The target is flavodoxin from Campylobacter, a small electron-transfer protein. Its binding site here is a patch of aromatic side chains on loops, strands and a neighbouring helix, edged by polar and charged groups.

Target sequence: MNANDTILVYFSATNRTKNVANIIAQKLGVKSVSLEPKEPYTLQDLDYNNPKARVYVELQTRPNVALKNALISDWQSYKNVIIGYPIWWYDYAWVMNEFLTSNDFNGKNIAVFATSASSGLGTSAENLAKKAKGAKIIAKKGFEMINERQIWAWLDSIKGEM

Starting minibinder, 77 residues: DEEEEDDEIFEKQLAYMIRDLFYIIKNGDPESAEKAERLIERLNSGDTPEEKRNEIFKVPPSFNQLLAANGLSPFYF

Modelled complex:
């Protein structure tokens, strides 16, 4: 794996997915980019048991969530992309969609990781691959109990794939 | 075709919802198991993909509460 040919792109509504992304980026020595919604999520927005909360309404309406910067700088230079997200309703957080459709994934290798409470990856890896047209998924992992040892073990298991 | 892709996504998500409900039937207390059985019946009441998709969108409050009571969650933040 060549760190200069690899970028990590992630979304985190809190710090949970961000913490995993930081460990991976530091271990691999790769650039990391956080996807930032134009309208950040508040704690009230994330109350998925409240039918009026933003995340609950978005589950029903499935909007395109606008990002501050959907385009990745120097995108064409990266052969490998590590993509990280929390699981929102058995799938990748729909915040990822603008990033996935705004950048050309043709010919890229992608490795995905998800953070989840109990679902594992759910449908996220295959649905993300459909949105990232032309990419090849070379690795995928769901993290339900997040610790550095599990993250490093996963990275060791895939180091020859990138 | 976006409509066919959306149907496939929802059908797979329905399968994960039903998997979690079966887990609760097998491992939960009798009250949770009864609620899970009723939700499965509701989710299976539609005859077409559109009808099943509509039921998925109606269930989240009671579904989320039942999963949480049994240590599960379809969301992580």
């Amino acid at each position: 794996m060549n760190a200069n040919d690899t970028i990590l792109v992630y979304f985190s509504a809190t710090n949970r997915t961000k913490n995993v992304a930081n460990i991976i980026a530091q271990k691999l020595g790769v650039k990391s980019v956080s996807l930032e919604p134009k309208e950040p999520y508040t704690l009230q927005d994330l109350d998925y048991n409240n039918p009026k909360a933003r995340v609950y309404v978005e589950l029903q309406t499935r909007p395109n969530v606008a990002l501050k910067n959907a385009l990745i700088s120097d995108w064409q230079s990266y052969k490998n992309v590590i993509i990280g997200y929390p699981i929102w309703w058995y799938d990748y957080a729909w915040v990822m969609n603008e990033f996935l459709t705004s950048n050309d994934f043709n010919g890229k290798n992608i490795a995905v990781f998800a953070t989840s409470a109990s679902s594992g990856l759910g449908t996220s890896a295959e649905n993300l691959a459909k949105k990232a047209k032309g990419a090849k998924i070379i690795a995928k992992k769901g993290f339900e109990m997040i610790n550095e040892r599990q993250i490093w073990a996963w990275l060791d298991s895939i180091k020859g794939e990138m | 075709d976006e409509e066919e892709e959306d149907d496939e996504i929802f059908e797979k998500q329905l399968a994960y919802m039903i998997r979690d409900l079966f887990y609760i039937i097998k491992n939960g207390d009798p009250e949770s198991a009864e609620k899970a059985e009723r939700l499965i019946e509701r989710l299976n009441s539609g005859d077409t993909p559109e009808e099943k998709r509509n039921e998925i969108f109606k269930v989240p409050p009671s579904f989320n509460q039942l999963l949480a009571a049994n240590g599960l969650s379809p969301f992580y933040f």

The binder's first and third helices lie against target W89 and Y90, while its tail runs along the strand holding target I87 and W88. All structures and binding effects described here are computed, not measured. Each mutant is made from the best design so far, the incumbent, and compared with it. Edited residues always belong to the binder.

The first mutant is F57→I + F63→K + F77→E. F57 rests on target Q60, F63 on target W89 and Y90, and F77 among target L46, Y48, V55 and W88. Computed binding drops sharply, and the binder cannot be placed reliably. Putting charges where rings were packed is a likely cause.

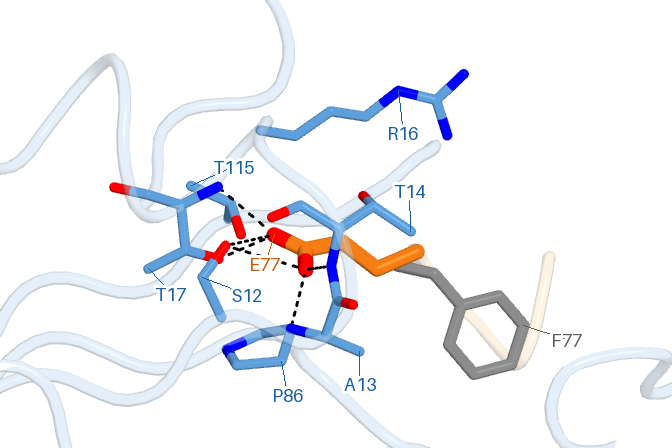
F77→E near target T14, R16 and T17, with the old side chain gray, the new one orange and target residues blue. Here and below, any dashes link polar atoms that lie close in one sampled model; only those that persist from model to model count as bonds in the text.

In Q13→F + Y76→S, the glutamine being replaced hydrogen-bonds to target R62 and D91, and the tyrosine lies against target R16 and T115 through A117. Predicted binding is about unchanged, so the starting design stays. F13 meets target W89 and Y90, while S76 hydrogen-bonds to target R16 and keeps the backbone bonds to target I87 and W88. The tyrosine ring may be dispensable, or the edits may offset each other.

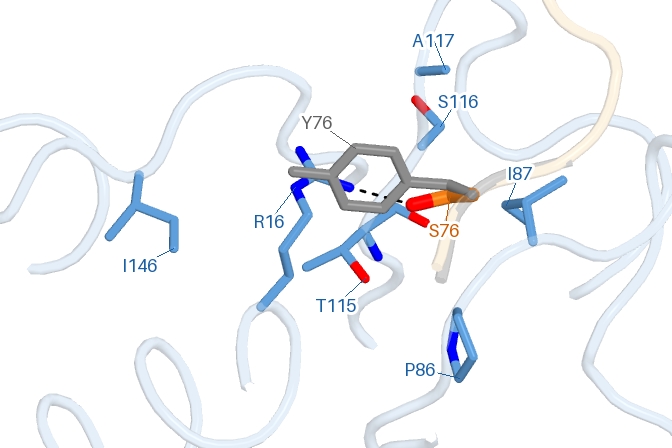
Y76→S beside target R16, I87, T115 and S116.

Next comes I9→V + Y16→N + D20→F + S73→A. I9 touches target N127, Y16 covers target Y90, G122 and T123, and D20 and S73 hydrogen-bond to target Y90 and Y48, respectively. The set is expected to hurt badly. No trustworthy pose emerges, perhaps because packing and side-chain hydrogen bonds are removed together.

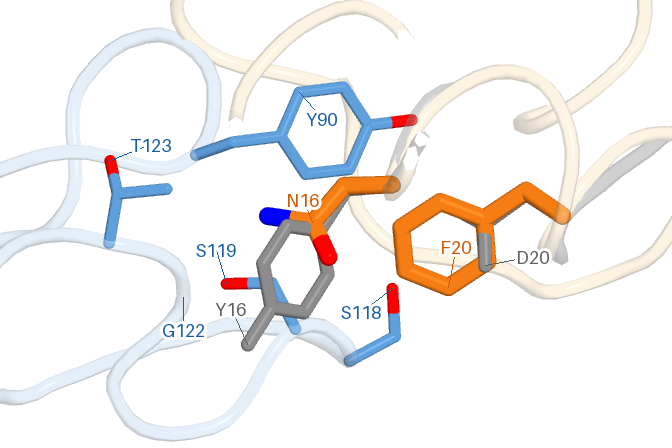
Y16→N + D20→F, laid onto the incumbent's pose, near target Y90, G122 and T123.

Y76→R + F77→H changes the tail rings that contact target R16 and the hydrophobic patch around target L46. Computed binding goes far down, leaving the pose uncertain. The new arginine may repel target R16, and histidine is a more polar partner for that patch.

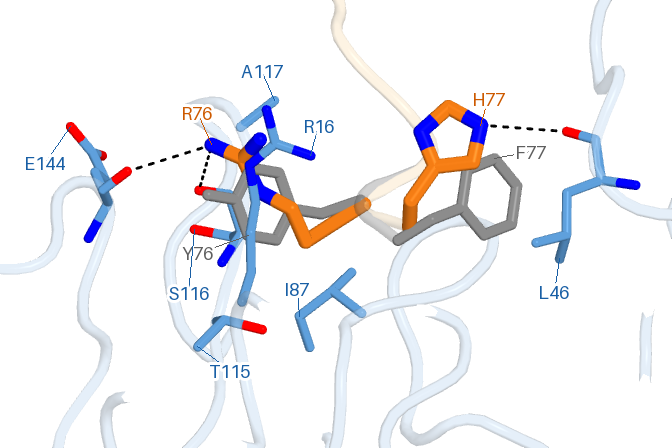
Y76→R + F77→H with target R16, L46 and I87.

K12→W + N64→F + S73→Q replaces a salt bridge to target E126 and, at positions 64 and 73, hydrogen bonds to target Y48. Predicted binding goes down. W12 leans on target T123, F64 on target Y48, Y56 and W89, and Q73 on target A117. The added packing apparently does not repay the lost polar contacts.

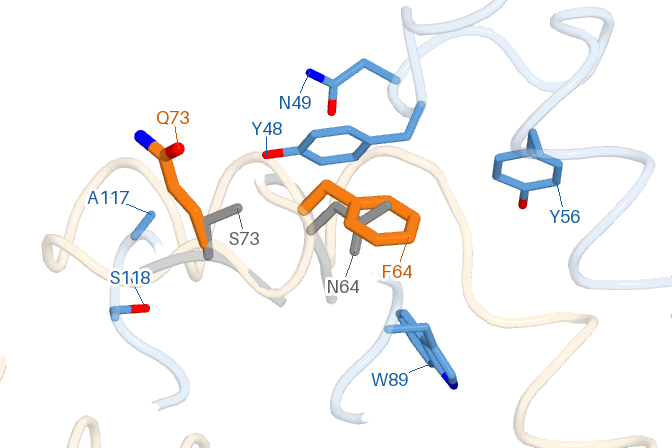
N64→F + S73→Q among target Y48, Y56, W89 and A117.

F75→Q + F77→W alters two rings that both nestle against target Y48, V55 and W88. The result is a large fall in computed binding, with no dependable placement. Glutamine probably fills this hydrophobic space poorly, and tryptophan may be too bulky.

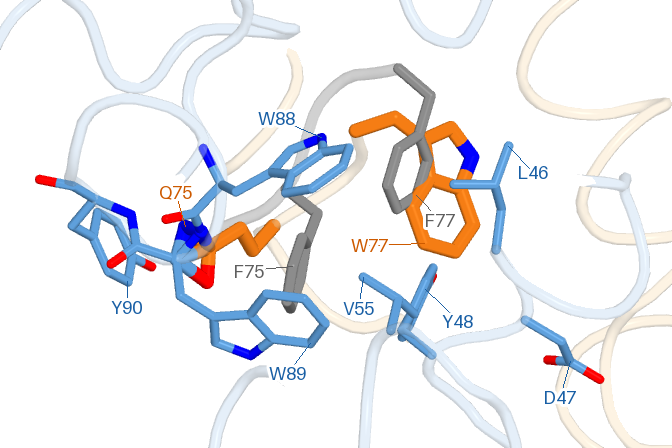
F75→Q + F77→W near target L46, Y48, V55 and W88.

With K12→I + N64→Y, the side chains bonded to target E126 and the backbone of target Y48 change again. This pair is expected to hurt. I12 only grazes the target, and although Y64 reaches target Y48, Y56 and W89, binder Y16 loses its hydrogen bond to target G122. A large ring at 64 may shift the binder, but the lost salt bridge could also matter.

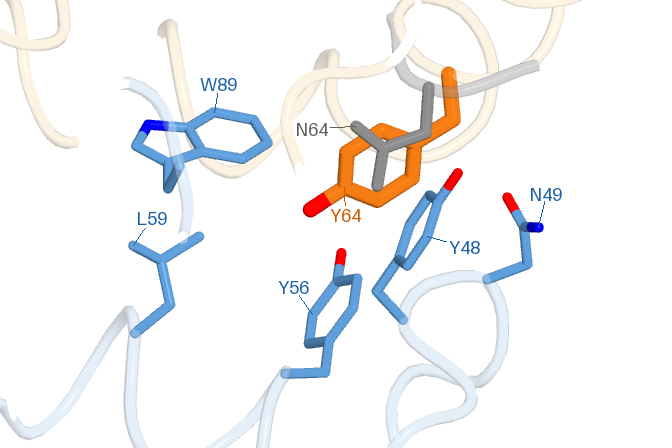
N64→Y beside target Y48, Y56 and W89.

In I9→F + M17→F + S73→T, the old residues contact target N127, the target W89/Y90 pair and target Y48, respectively. Computed binding declines. F9 finds target R62 and D91, and T73 keeps the serine's hydrogen bonds, but F17 hardly reaches target Y90. Flexible methionine may fit there better than a rigid ring.

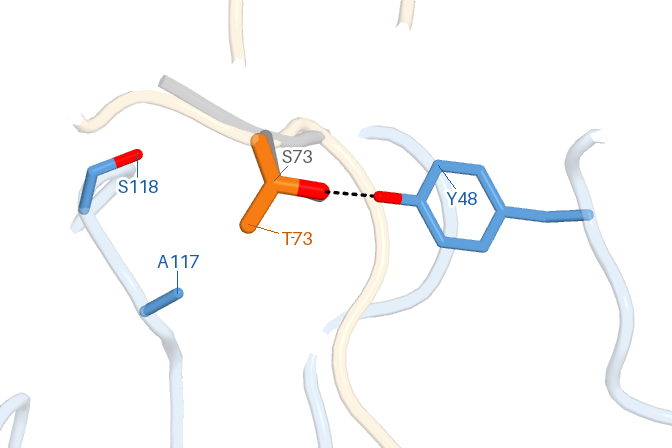
S73→T with target Y48, A117 and S118.

F10→M + M17→L + F57→W + L67→A involves M17, on target W89 and Y90, and F57, on target Q60, while F10 and L67 have little target contact. Modelled binding falls steeply, and the starting design remains the incumbent. Without a reliable pose, contacts cannot explain the loss.

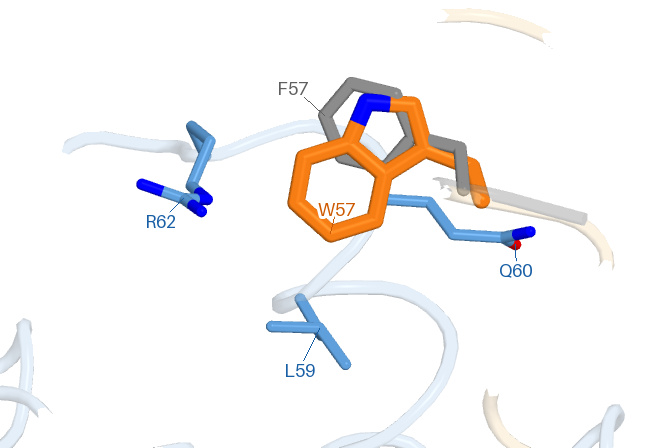
F57→W near target L59, Q60 and R62.

P61→F + N64→V + Y76→S replaces a proline against target Y56, the asparagine bonded to target Y48 and the tyrosine on target R16. Computed binding goes up, and this mutant becomes the incumbent. F61 spreads over target N49, N50, P51 and Y56, and S76 again hydrogen-bonds to target R16. V64 touches the same target aromatics that F64 and Y64 did, so its smaller size may suit the space, though no edit can be credited alone.

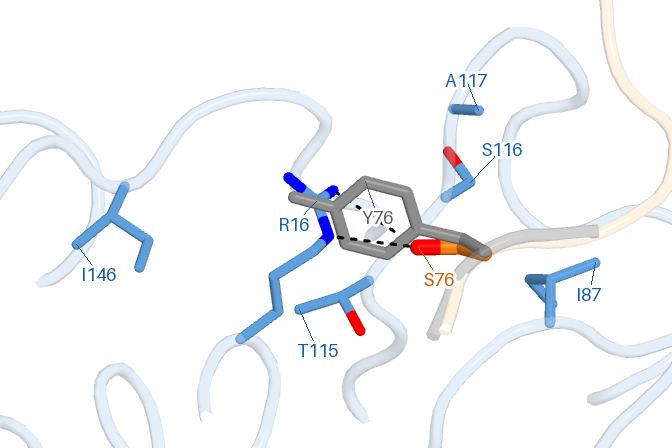
Y76→S with target R16, I87 and S116.

Next is D20→W + F57→Y + P74→M. D20 hydrogen-bonds to target Y90, F57 lies on target L59 and Q60, and P74 pairs its backbone with target W89 and Y90. The combination is expected to hurt greatly, and no settled pose is found. Proline may hold the tail in shape for backbone pairing, and tryptophan may crowd target Y90.

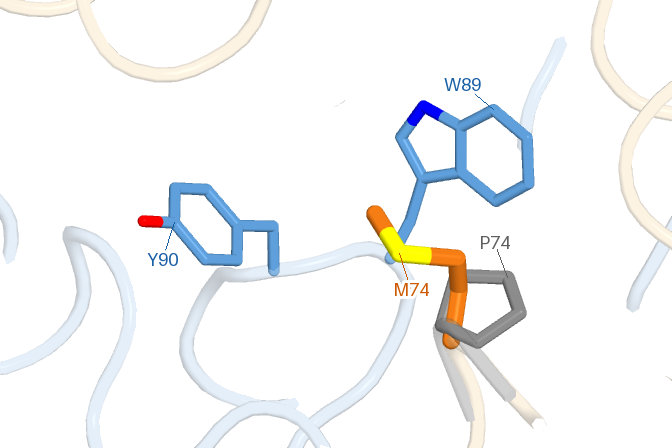
P74→M beside target W89 and Y90.

In E8→H + P60→L, the glutamate has no steady partner, while the proline touches target Y56 and W89. Predicted binding rises, and both edits are carried forward. H8 also lacks steady contact, whereas L60 fits against target L59, Q60 and W89. Leucine's longer hydrophobic reach is a plausible reason, but it is not tested separately.

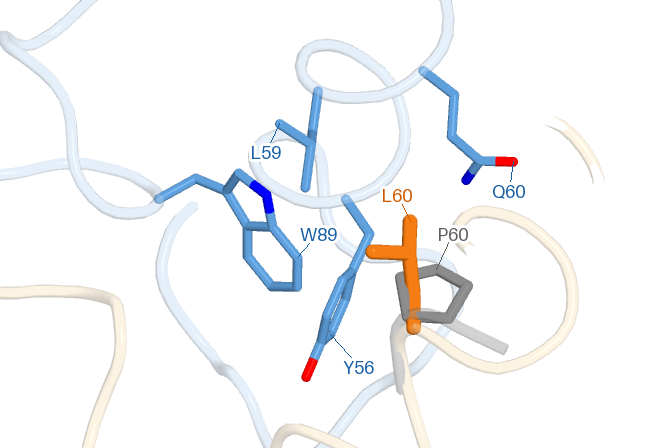
P60→L among target Y56, L59, Q60 and W89.

Y16→R + R19→S + D20→S + F57→I changes three residues around target Y90, with R19 only brushing it, plus the ring on target Q60. Computed binding goes down by a wide margin. The binder's new R16 still touches target Y90 but gives up target G122 and T123 for a bond to target S119. S19 has no steady partner, while S20 and I57 keep theirs. Thinner packing around target Y90 and G122 may be responsible.

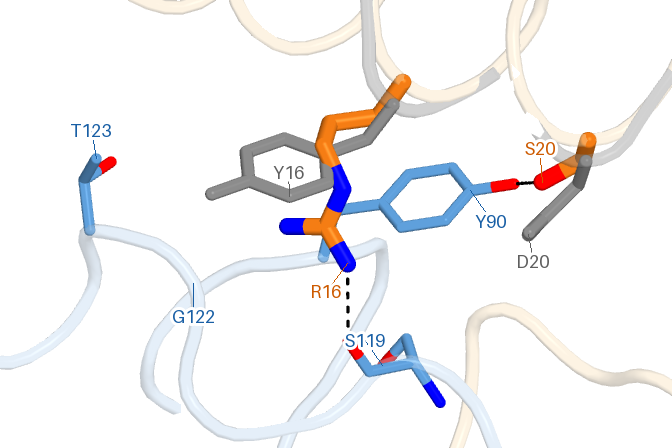
Y16→R + D20→S near target Y90, S119, G122 and T123.

Y16→F + F63→I removes the hydroxyl bonded to the backbone of target G122 and a ring beside target W89 and Y90. Modelled binding decreases. F16 keeps the packing without the hydrogen bond, and I63 scarcely meets target W89. Either loss could account for the result.

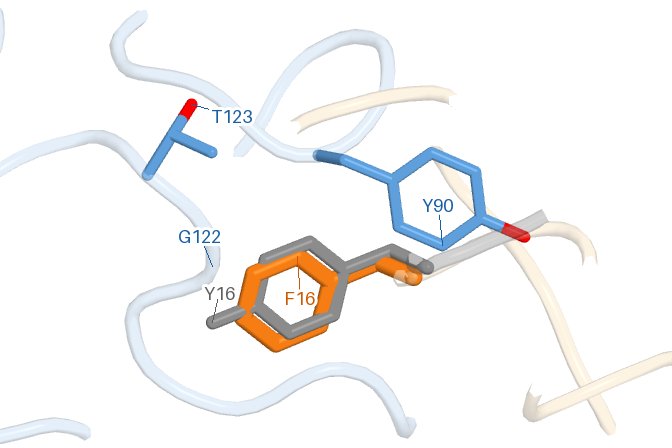
Y16→F with target Y90, G122 and T123.

For Q13→M + A68→V + L72→H, the old glutamine bonds to target D91, the alanine skims target Y48 and the leucine rests on target S118. These edits are expected to hurt. M13 contacts target W89, V68 presses on target Y48 and H72 stays on target S118. Apart from the lost glutamine bond, the contacts offer little explanation.

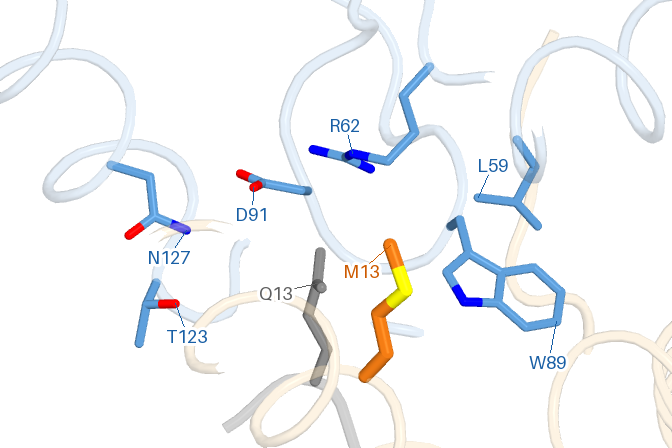
Q13→M near target W89, D91 and T123.

E5→D + Q13→F + F61→H + A68→K replaces that same glutamine, the ring on target N49, P51 and Y56, and, at 5 and 68, glancing contacts with target K130 and Y48. Computed binding goes up, giving a new incumbent. F13 sits against target L59, W89 and Y90, and H61 keeps target P51 while hydrogen-bonding to target N49 and Y56. D5 and K68 make little contact, but binder D6 gains a salt bridge to target R62. These gains seem to outweigh the lost bonds from K12 to target E126 and from Y16 to target G122. F13 appeared earlier without a net gain, so its value may depend on context.

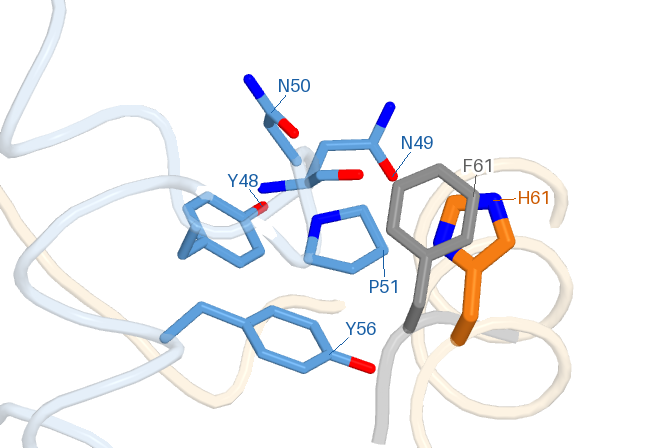
F61→H beside target N49, P51 and Y56.

This mutant is the best overall, with a confidently modelled interface and predicted binding far above the start. It carries E5→D + E8→H + Q13→F + P60→L + P61→H + N64→V + A68→K + Y76→S.

Final sequence: DEEEDDDHIFEKFLAYMIRDLFYIIKNGDPESAEKAERLIERLNSGDTPEEKRNEIFKVLHSFVQLLKANGLSPFSF

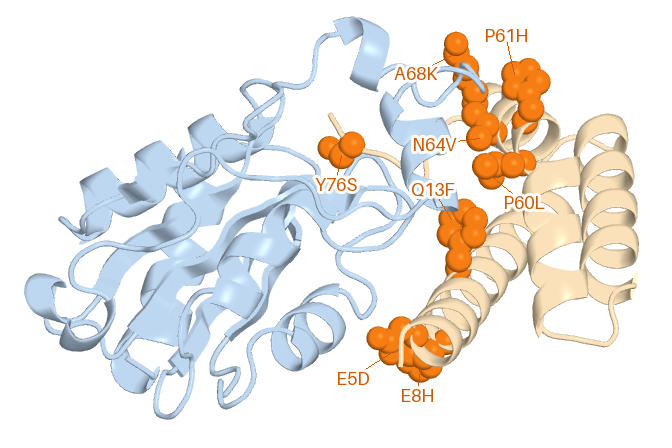
The whole final complex, with the target pale blue, the binder pale orange and side chains that differ from the start as orange spheres.

Against this target, the predictions favor a binder tail that pairs its backbone with target I87 through Y90, keeping S73, P74 and the phenylalanines at 75 and 77 that meet target L46 and Y48. Position 76 can be a small hydrogen-bonding residue facing target R16. On the helices, they favor surrounding target W89 and Y90 with aromatic F13, Y16 and F63, aliphatic L60 and V64, and hydrogen-bonding D20, while F57 covers target Q60 and H61 bonds to target N49.

They disfavor polar replacements at binder positions 75 and 77, large rings at 20 and 64, and substitutions at 16, 17, 57 and 63. Because every mutant combines edits, each of these preferences is an inference, and added contacts alone do not guarantee better predicted binding.